# Shaping a nanobody against an ABM domain protein

A glutamate sits on a helical face of the target, an ABM domain-containing protein from the PVC group, and side chains from the nanobody's CDR1 and CDR2 loops gather around it. Nearby, CDR3 covers a nonpolar patch and reaches a strand. Everything said here about binding, structures and outcomes alike, comes from computed predictions rather than measurements.

Target: MIEIKTIAEFRVKGDQTEAFRSMLAGALVETRSFEGYKGVDIFEDQEKSVFYELSNWGSHSDYDRYLAWRTEQGIGDLLGPMLGGGFPEGFGVRKFEKADI

Starting nanobody: EVQLVESGGGLVQAGGSLRLSCAASGRTSSIAVVGWFRQAPGKERTFVARIGWRSGRTYYADSVKGRFTISRDNAKNTVYLQMNSLKPEDTAIYYCAAIALLPDSRLKRYWGQGTQVTVSS

A model of the two together, with the target as the first chain:
């Protein structure tokens, strides 16, 4: 098992940032209980209306299972109206393994 | 790539039934969820139902609960929408949609062409 970091990018419409913050805070309650979750930090570029979710997971498969679960739960229906490109195009994620430096 | 082909639409009397099919092909192992949306004339496309590709867990819009059933045939890579007790307000173009989880954890949505369902009173 290789612990990973994910960086998720949400390109939020300028007039939707308050709604997005509320949605994200609520969703994180469930995220913190999901198998393999290790932590999360949220960063905002207010000028560009972009949010970055930096999260840690126990493995690549733990995160993929989480993302699939969110997708079937309908997170796209909530996010679509809030994102500049809609869902999933206004959402991006990359997974990383820690470099040994 | 994922391709989706809908079938089963048509004209039906109120109170009747129809069964829609959505056949998936291509990289179907990457599919996370398949579902149905509908669009009435002059309206926005709205969620109807979806099923988790691996989990089989189902989700329905309130307006169709108890009347519509989504199901999946694993052997045929096909998703069905059984529509019972149809009403004139169910008239719409019904679209199959899938969301795939790509190897680098990117999500991609695919749409079918749509199939017309018309419910006459």

Residues are numbered sequentially along each chain, with no antibody numbering scheme. Each design makes a replacement in the current lead, the best nanobody so far.

## The helical face and its rim

Q: Binder A32, in CDR1, rests against target A68. What happens to binding if we go with A32->L?

A: Predicted binding is roughly unchanged, so alanine stays. Leucine reaches target L67 as well as A68, while binder S105 loses its hydrogen bonds to target D64 and K95 and touches V93 instead. The gains and losses may cancel.

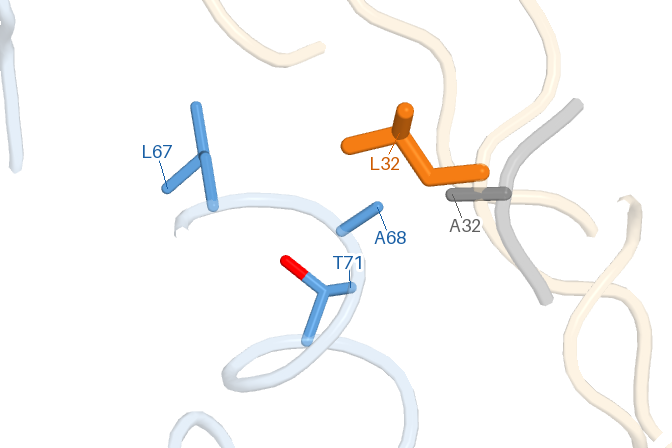
A32->L, with the old side chain in gray, the new one in orange, and target L67, A68 and T71 in blue. The close-ups each come from a single predicted structure, whose polar contacts are dashed; a bond that most other predictions lack is treated as absent in the text.

Q: Binder S55, in CDR2, hydrogen-bonds to that glutamate, target E72. Would ordering S55->N give us a better binder?

A: No, an equivalent one is predicted, and serine stays. Asparagine bonds to target E72 through its own backbone and also bonds to Q73. Binder R54 and R57 add hydrogen bonds, but R50 loses one and A32 and V33 lose their packing, which suggests an even trade.

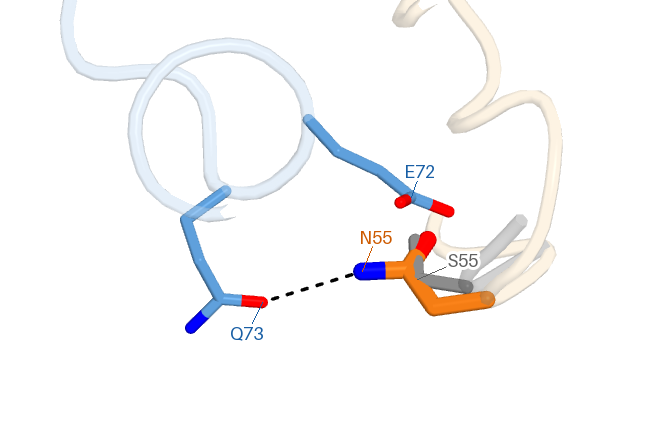
S55->N near target E72 and Q73, with the old binder laid onto the new pose.

Q: Binder S105, in CDR3, hydrogen-bonds to target D64 and K95. Would you expect S105->D to help the nanobody engage the target?

A: No, it is predicted to hinder engagement, and we keep serine. Aspartate forms a salt bridge with target K95 but puts its negative charge close to D64. That repulsion probably outweighs the attraction.

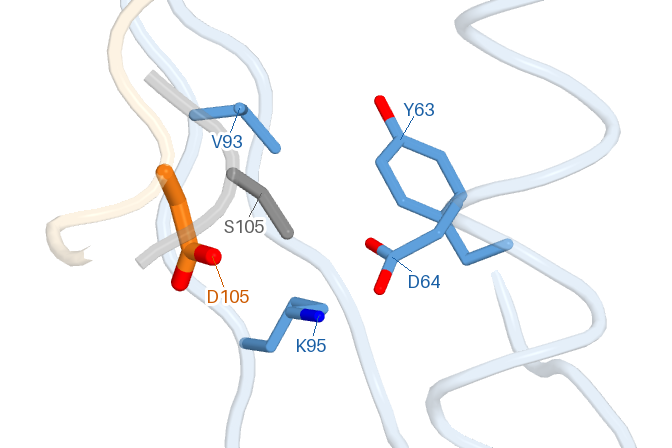
S105->D among target Y63, D64, V93 and K95.

Q: Binder R50, in CDR2, bonds to the backbone of target E72 and Q73 and forms a salt bridge with D77. Would R50->L tighten or loosen the grip?

A: Loosen it, by prediction, so arginine stays. Leucine touches target G74, and binder F37 meets target D77, but the arginine's polar links are gone and packing around E72 thins. A shorter, nonpolar side chain seems a poor partner for backbone oxygens and an acid.

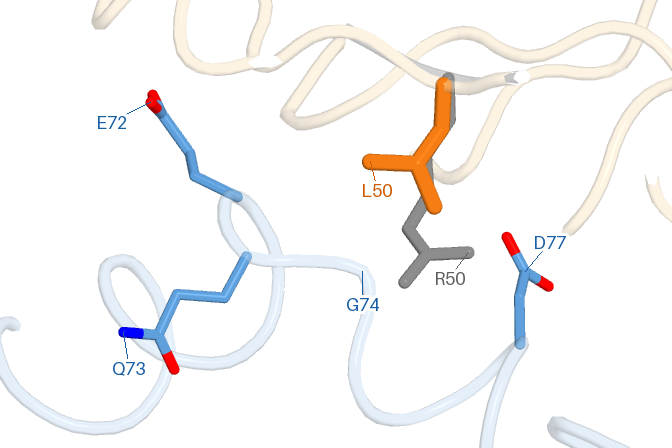
R50->L near target E72, Q73, G74 and D77, with the old binder laid onto the new pose.

## CDR3 beside the strand

Q: Binder R106, in CDR3, has no lasting contact with the target. What happens to binding with R106->N?

A: Predicted binding improves, and this design becomes the current lead. Asparagine lies against target V93 and hydrogen-bonds to its backbone. A short amide probably meets this strand more readily than a long, flexible arginine can.

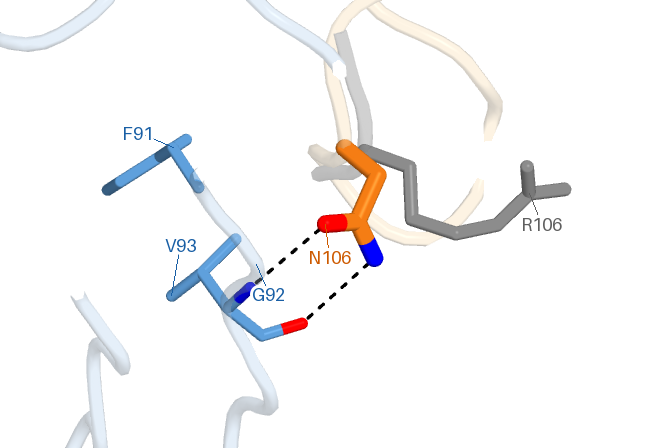
R106->N beside target F91, G92 and V93.

Q: Next door, binder S105 still bridges target D64 and K95. Would ordering S105->R give us a better binder than we have now?

A: No, a worse one is predicted, and serine remains. Arginine only grazes target V93, and a new salt bridge from binder R57 to target E72 does not make up the loss. Arginine may be too long for this spot, and target K95 may repel it.

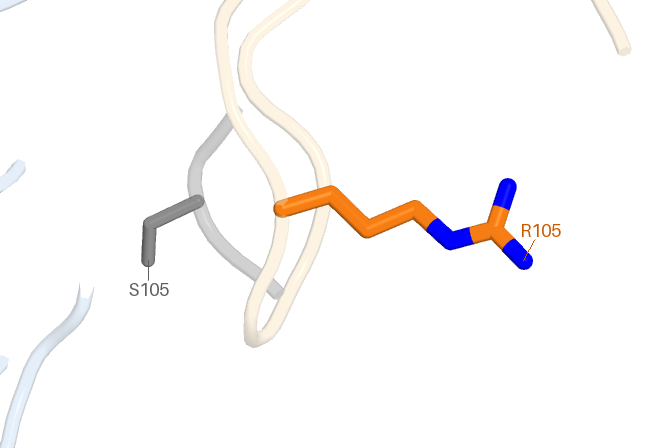
S105->R, with the old binder laid onto the new pose.

Q: Would you expect S105->N, which puts a neutral amide in place of the binder hydroxyl linking target D64 and K95, to help engagement?

A: No, modelled engagement is far poorer, and the lead is unchanged. Asparagine holds on to target K95 but loses D64, while binder R109 gains a bond to the backbone of target F87. Serine's small size may be what lets it bridge the pair, though the contacts do not explain so large a drop.

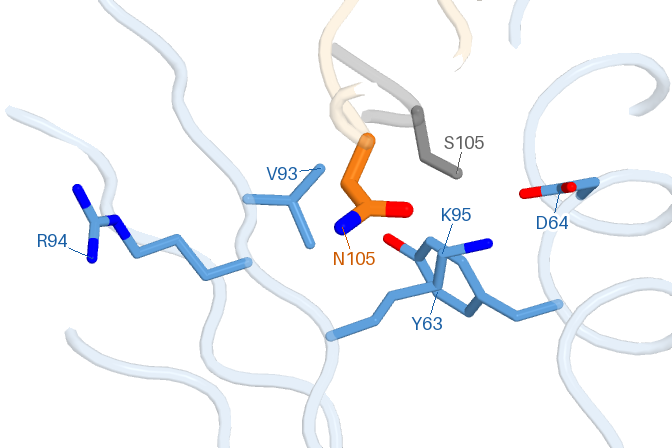
S105->N among target Y63, D64, V93, R94 and K95.

## Along the helix

Q: Binder G52, in CDR2, just brushes target E72. Would G52->T tighten or loosen the grip?

A: The predicted grip loosens greatly, so glycine stays. This design yields no reliable bound structure, leaving no contacts to interpret. Threonine might crowd the interface or disturb a loop shape that needs glycine, but both ideas are conjecture.

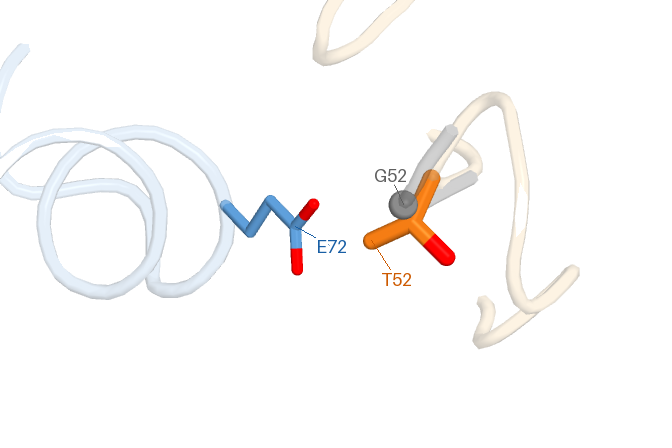
G52->T near target E72.

Q: In the current lead, binder L101 of CDR3 lies against target D64 and A68. What happens if we go with L101->M?

A: Computed binding improves, and M101 joins N106 in the lead. Methionine keeps those neighbours and also reaches target L67. Its flexible, unbranched chain probably follows the helix surface more closely.

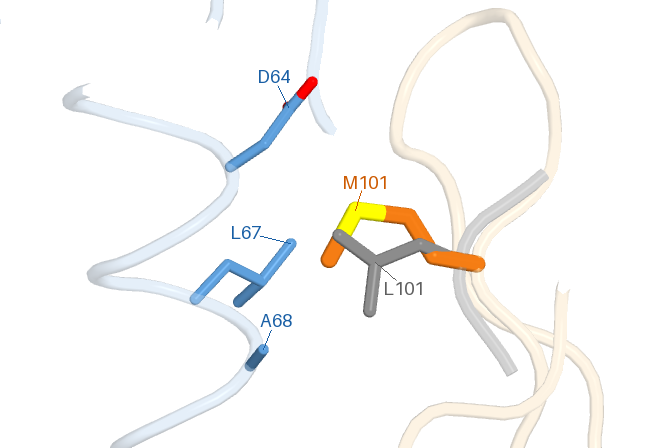
L101->M against target D64, L67 and A68.

## The strand and the nonpolar patch

Q: With M101 in place, binder S105 still bonds to target D64 and K95. Would ordering S105->R on this lead give a better binder?

A: No, the prediction is a far worse binder, and serine is retained. Arginine now leans on target K95 but makes neither of serine's hydrogen bonds. Its length and positive charge again seem ill suited to the spot.

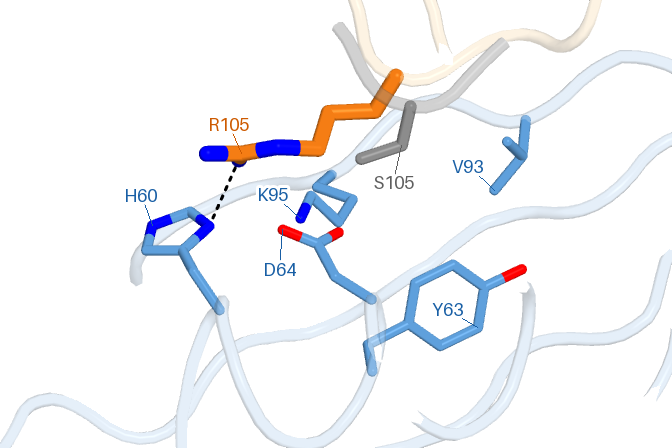
S105->R among target H60, Y63, D64, V93 and K95.

Q: Binder N106 touches target V93 and bonds to its backbone. Would you expect N106->R to help engagement?

A: No, it is expected to hinder engagement severely, so asparagine stays. The restored arginine scarcely reaches target V93, and the backbone bond disappears. This reversal supports the inference that the bond is what makes asparagine useful.

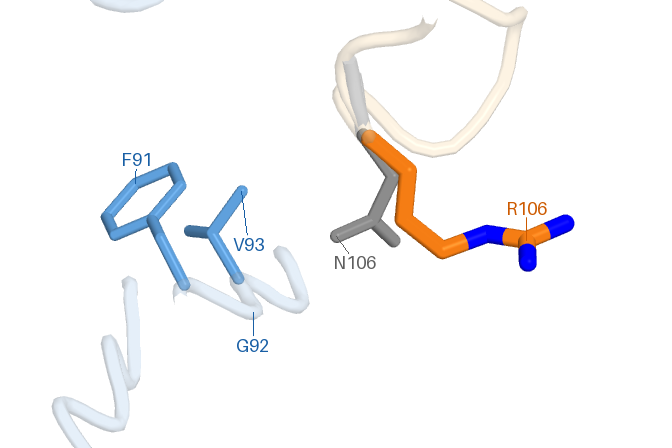
N106->R beside target F91, G92 and V93.

Q: Binder L107, in CDR3, nestles among target L67, F87, P88 and F91. Would L107->V tighten or loosen the grip?

A: Loosen it a great deal in the model, and leucine stays. Valine touches the same target residues, but binder I99 loses target F87. The shorter side chain probably fills the patch less well: having the same neighbours need not mean having the same fit.

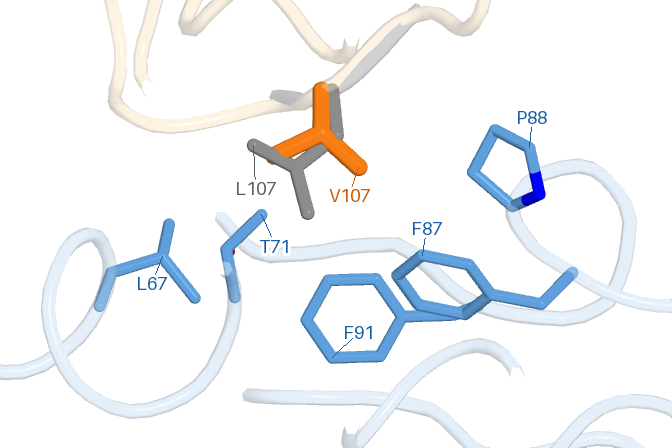
L107->V among target L67, T71, F87, P88 and F91.

Q: What happens to binding with L107->Y, which sets an aromatic ring where the binder's leucine meets target L67, F87, P88 and F91?

A: Predicted binding gets much weaker, and the lead stands. Tyrosine gains a hydrogen bond to target T71 but loses F91, and binder S105 loses its bonds to target D64 and K95. The bulky ring may push this stretch of CDR3 out of position.

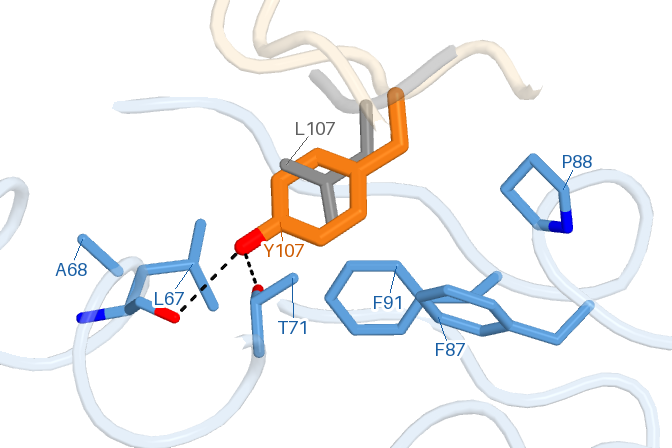
L107->Y among target L67, A68, T71, F87, P88 and F91.

## Around target T71

Q: In the current lead, binder A32 makes only glancing contact with target A68. Would ordering A32->V give us a better binder?

A: Yes, a better binder is predicted, and V32 is carried forward. Valine sits against target A68 and T71, although binder L107 loses touch with target F91. Its compact branches seem to fill a small gap without the disturbance to binder S105 that accompanies the longer leucine.

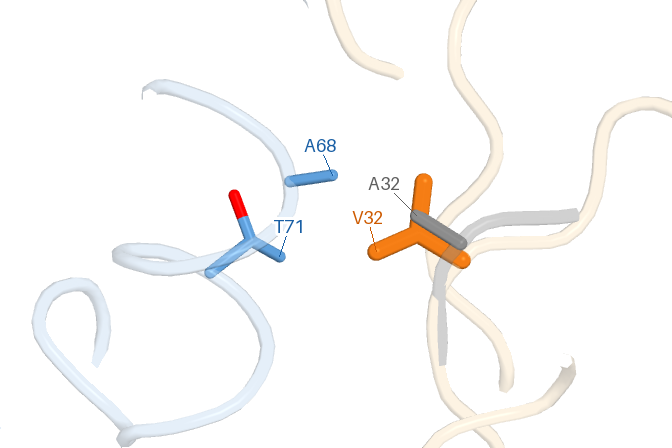
A32->V beside target A68 and T71.

Q: Binder V32 now rests on target A68 and T71. Would you expect V32->N to help engagement?

A: No, modelled engagement suffers, and we keep valine. Asparagine touches target A68 and hydrogen-bonds to T71. Binder L107 also reaches target T71, but binder M101 loses target A68. The new bond probably does not repay the cost of placing a polar amide where nonpolar packing serves well.

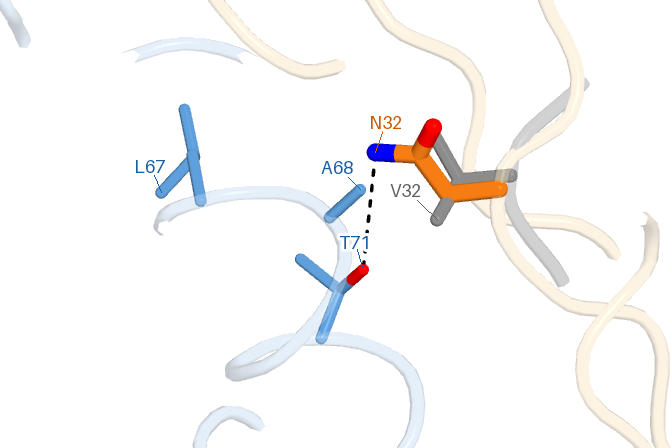
V32->N beside target L67, A68 and T71.

Q: Binder L107 now contacts target L67, F87 and P88. Would L107->I tighten or loosen the grip?

A: The computed grip loosens sharply, so leucine stays. Isoleucine keeps the same neighbours, and binder R109 gains a salt bridge to target D77. However, binder I99 leaves target F87, binder S105 no longer lies against target K95, and binder N106 loses its bond to target V93. Branching next to the backbone, as in valine, may shift the surrounding loop.

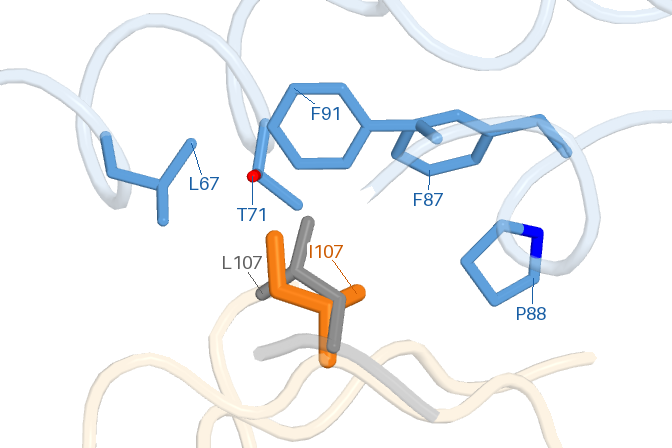
L107->I among target L67, T71, F87, P88 and F91.

## The whole interface

The best design overall carries A32->V/L101->M/R106->N. It is predicted to bind far better than the starting nanobody, and its interface is modelled with confidence.

Final nanobody: EVQLVESGGGLVQAGGSLRLSCAASGRTSSIVVVGWFRQAPGKERTFVARIGWRSGRTYYADSVKGRFTISRDNAKNTVYLQMNSLKPEDTAIYYCAAIAMLPDSNLKRYWGQGTQVTVSS

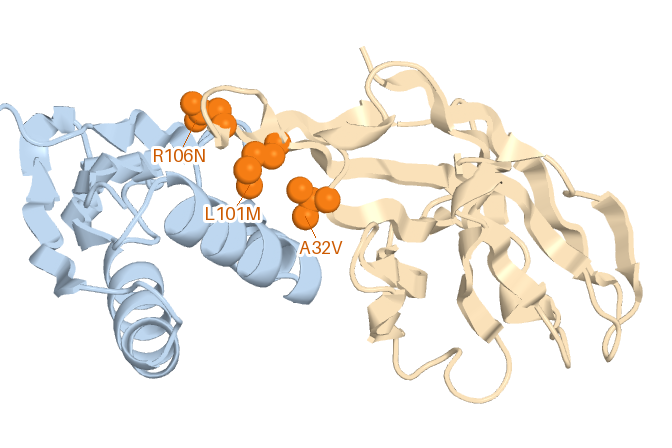
The final complex, with the target in pale blue, the binder in pale orange, and the side chains changed by A32->V/L101->M/R106->N as orange spheres.

Along the target's helix, the predictions favor closely fitted nonpolar side chains: a compact valine at binder position 32 against target A68 and T71, and a flexible methionine at 101 across target D64, L67 and A68. On the patch formed by target L67, F87 and P88, they favor leucine at binder position 107, flanked by I99 and R109.

At the polar parts of the site, they favor serine at binder position 105 between target D64 and K95, asparagine at 106 for the backbone of target V93, and arginine at 50 for target D77 and the backbone of E72 and Q73. Binder V33, S55 and Y59 surround target E72, and asparagine serves about as well as serine at 55.

On the binder, the predictions argue against leucine at 50, threonine in place of G52, a polar amide at 32, larger or charged residues at 105, arginine at 106, and a shorter, bulkier or differently branched side chain at 107. They favor a new hydrogen bond or salt bridge only when the surrounding fit survives.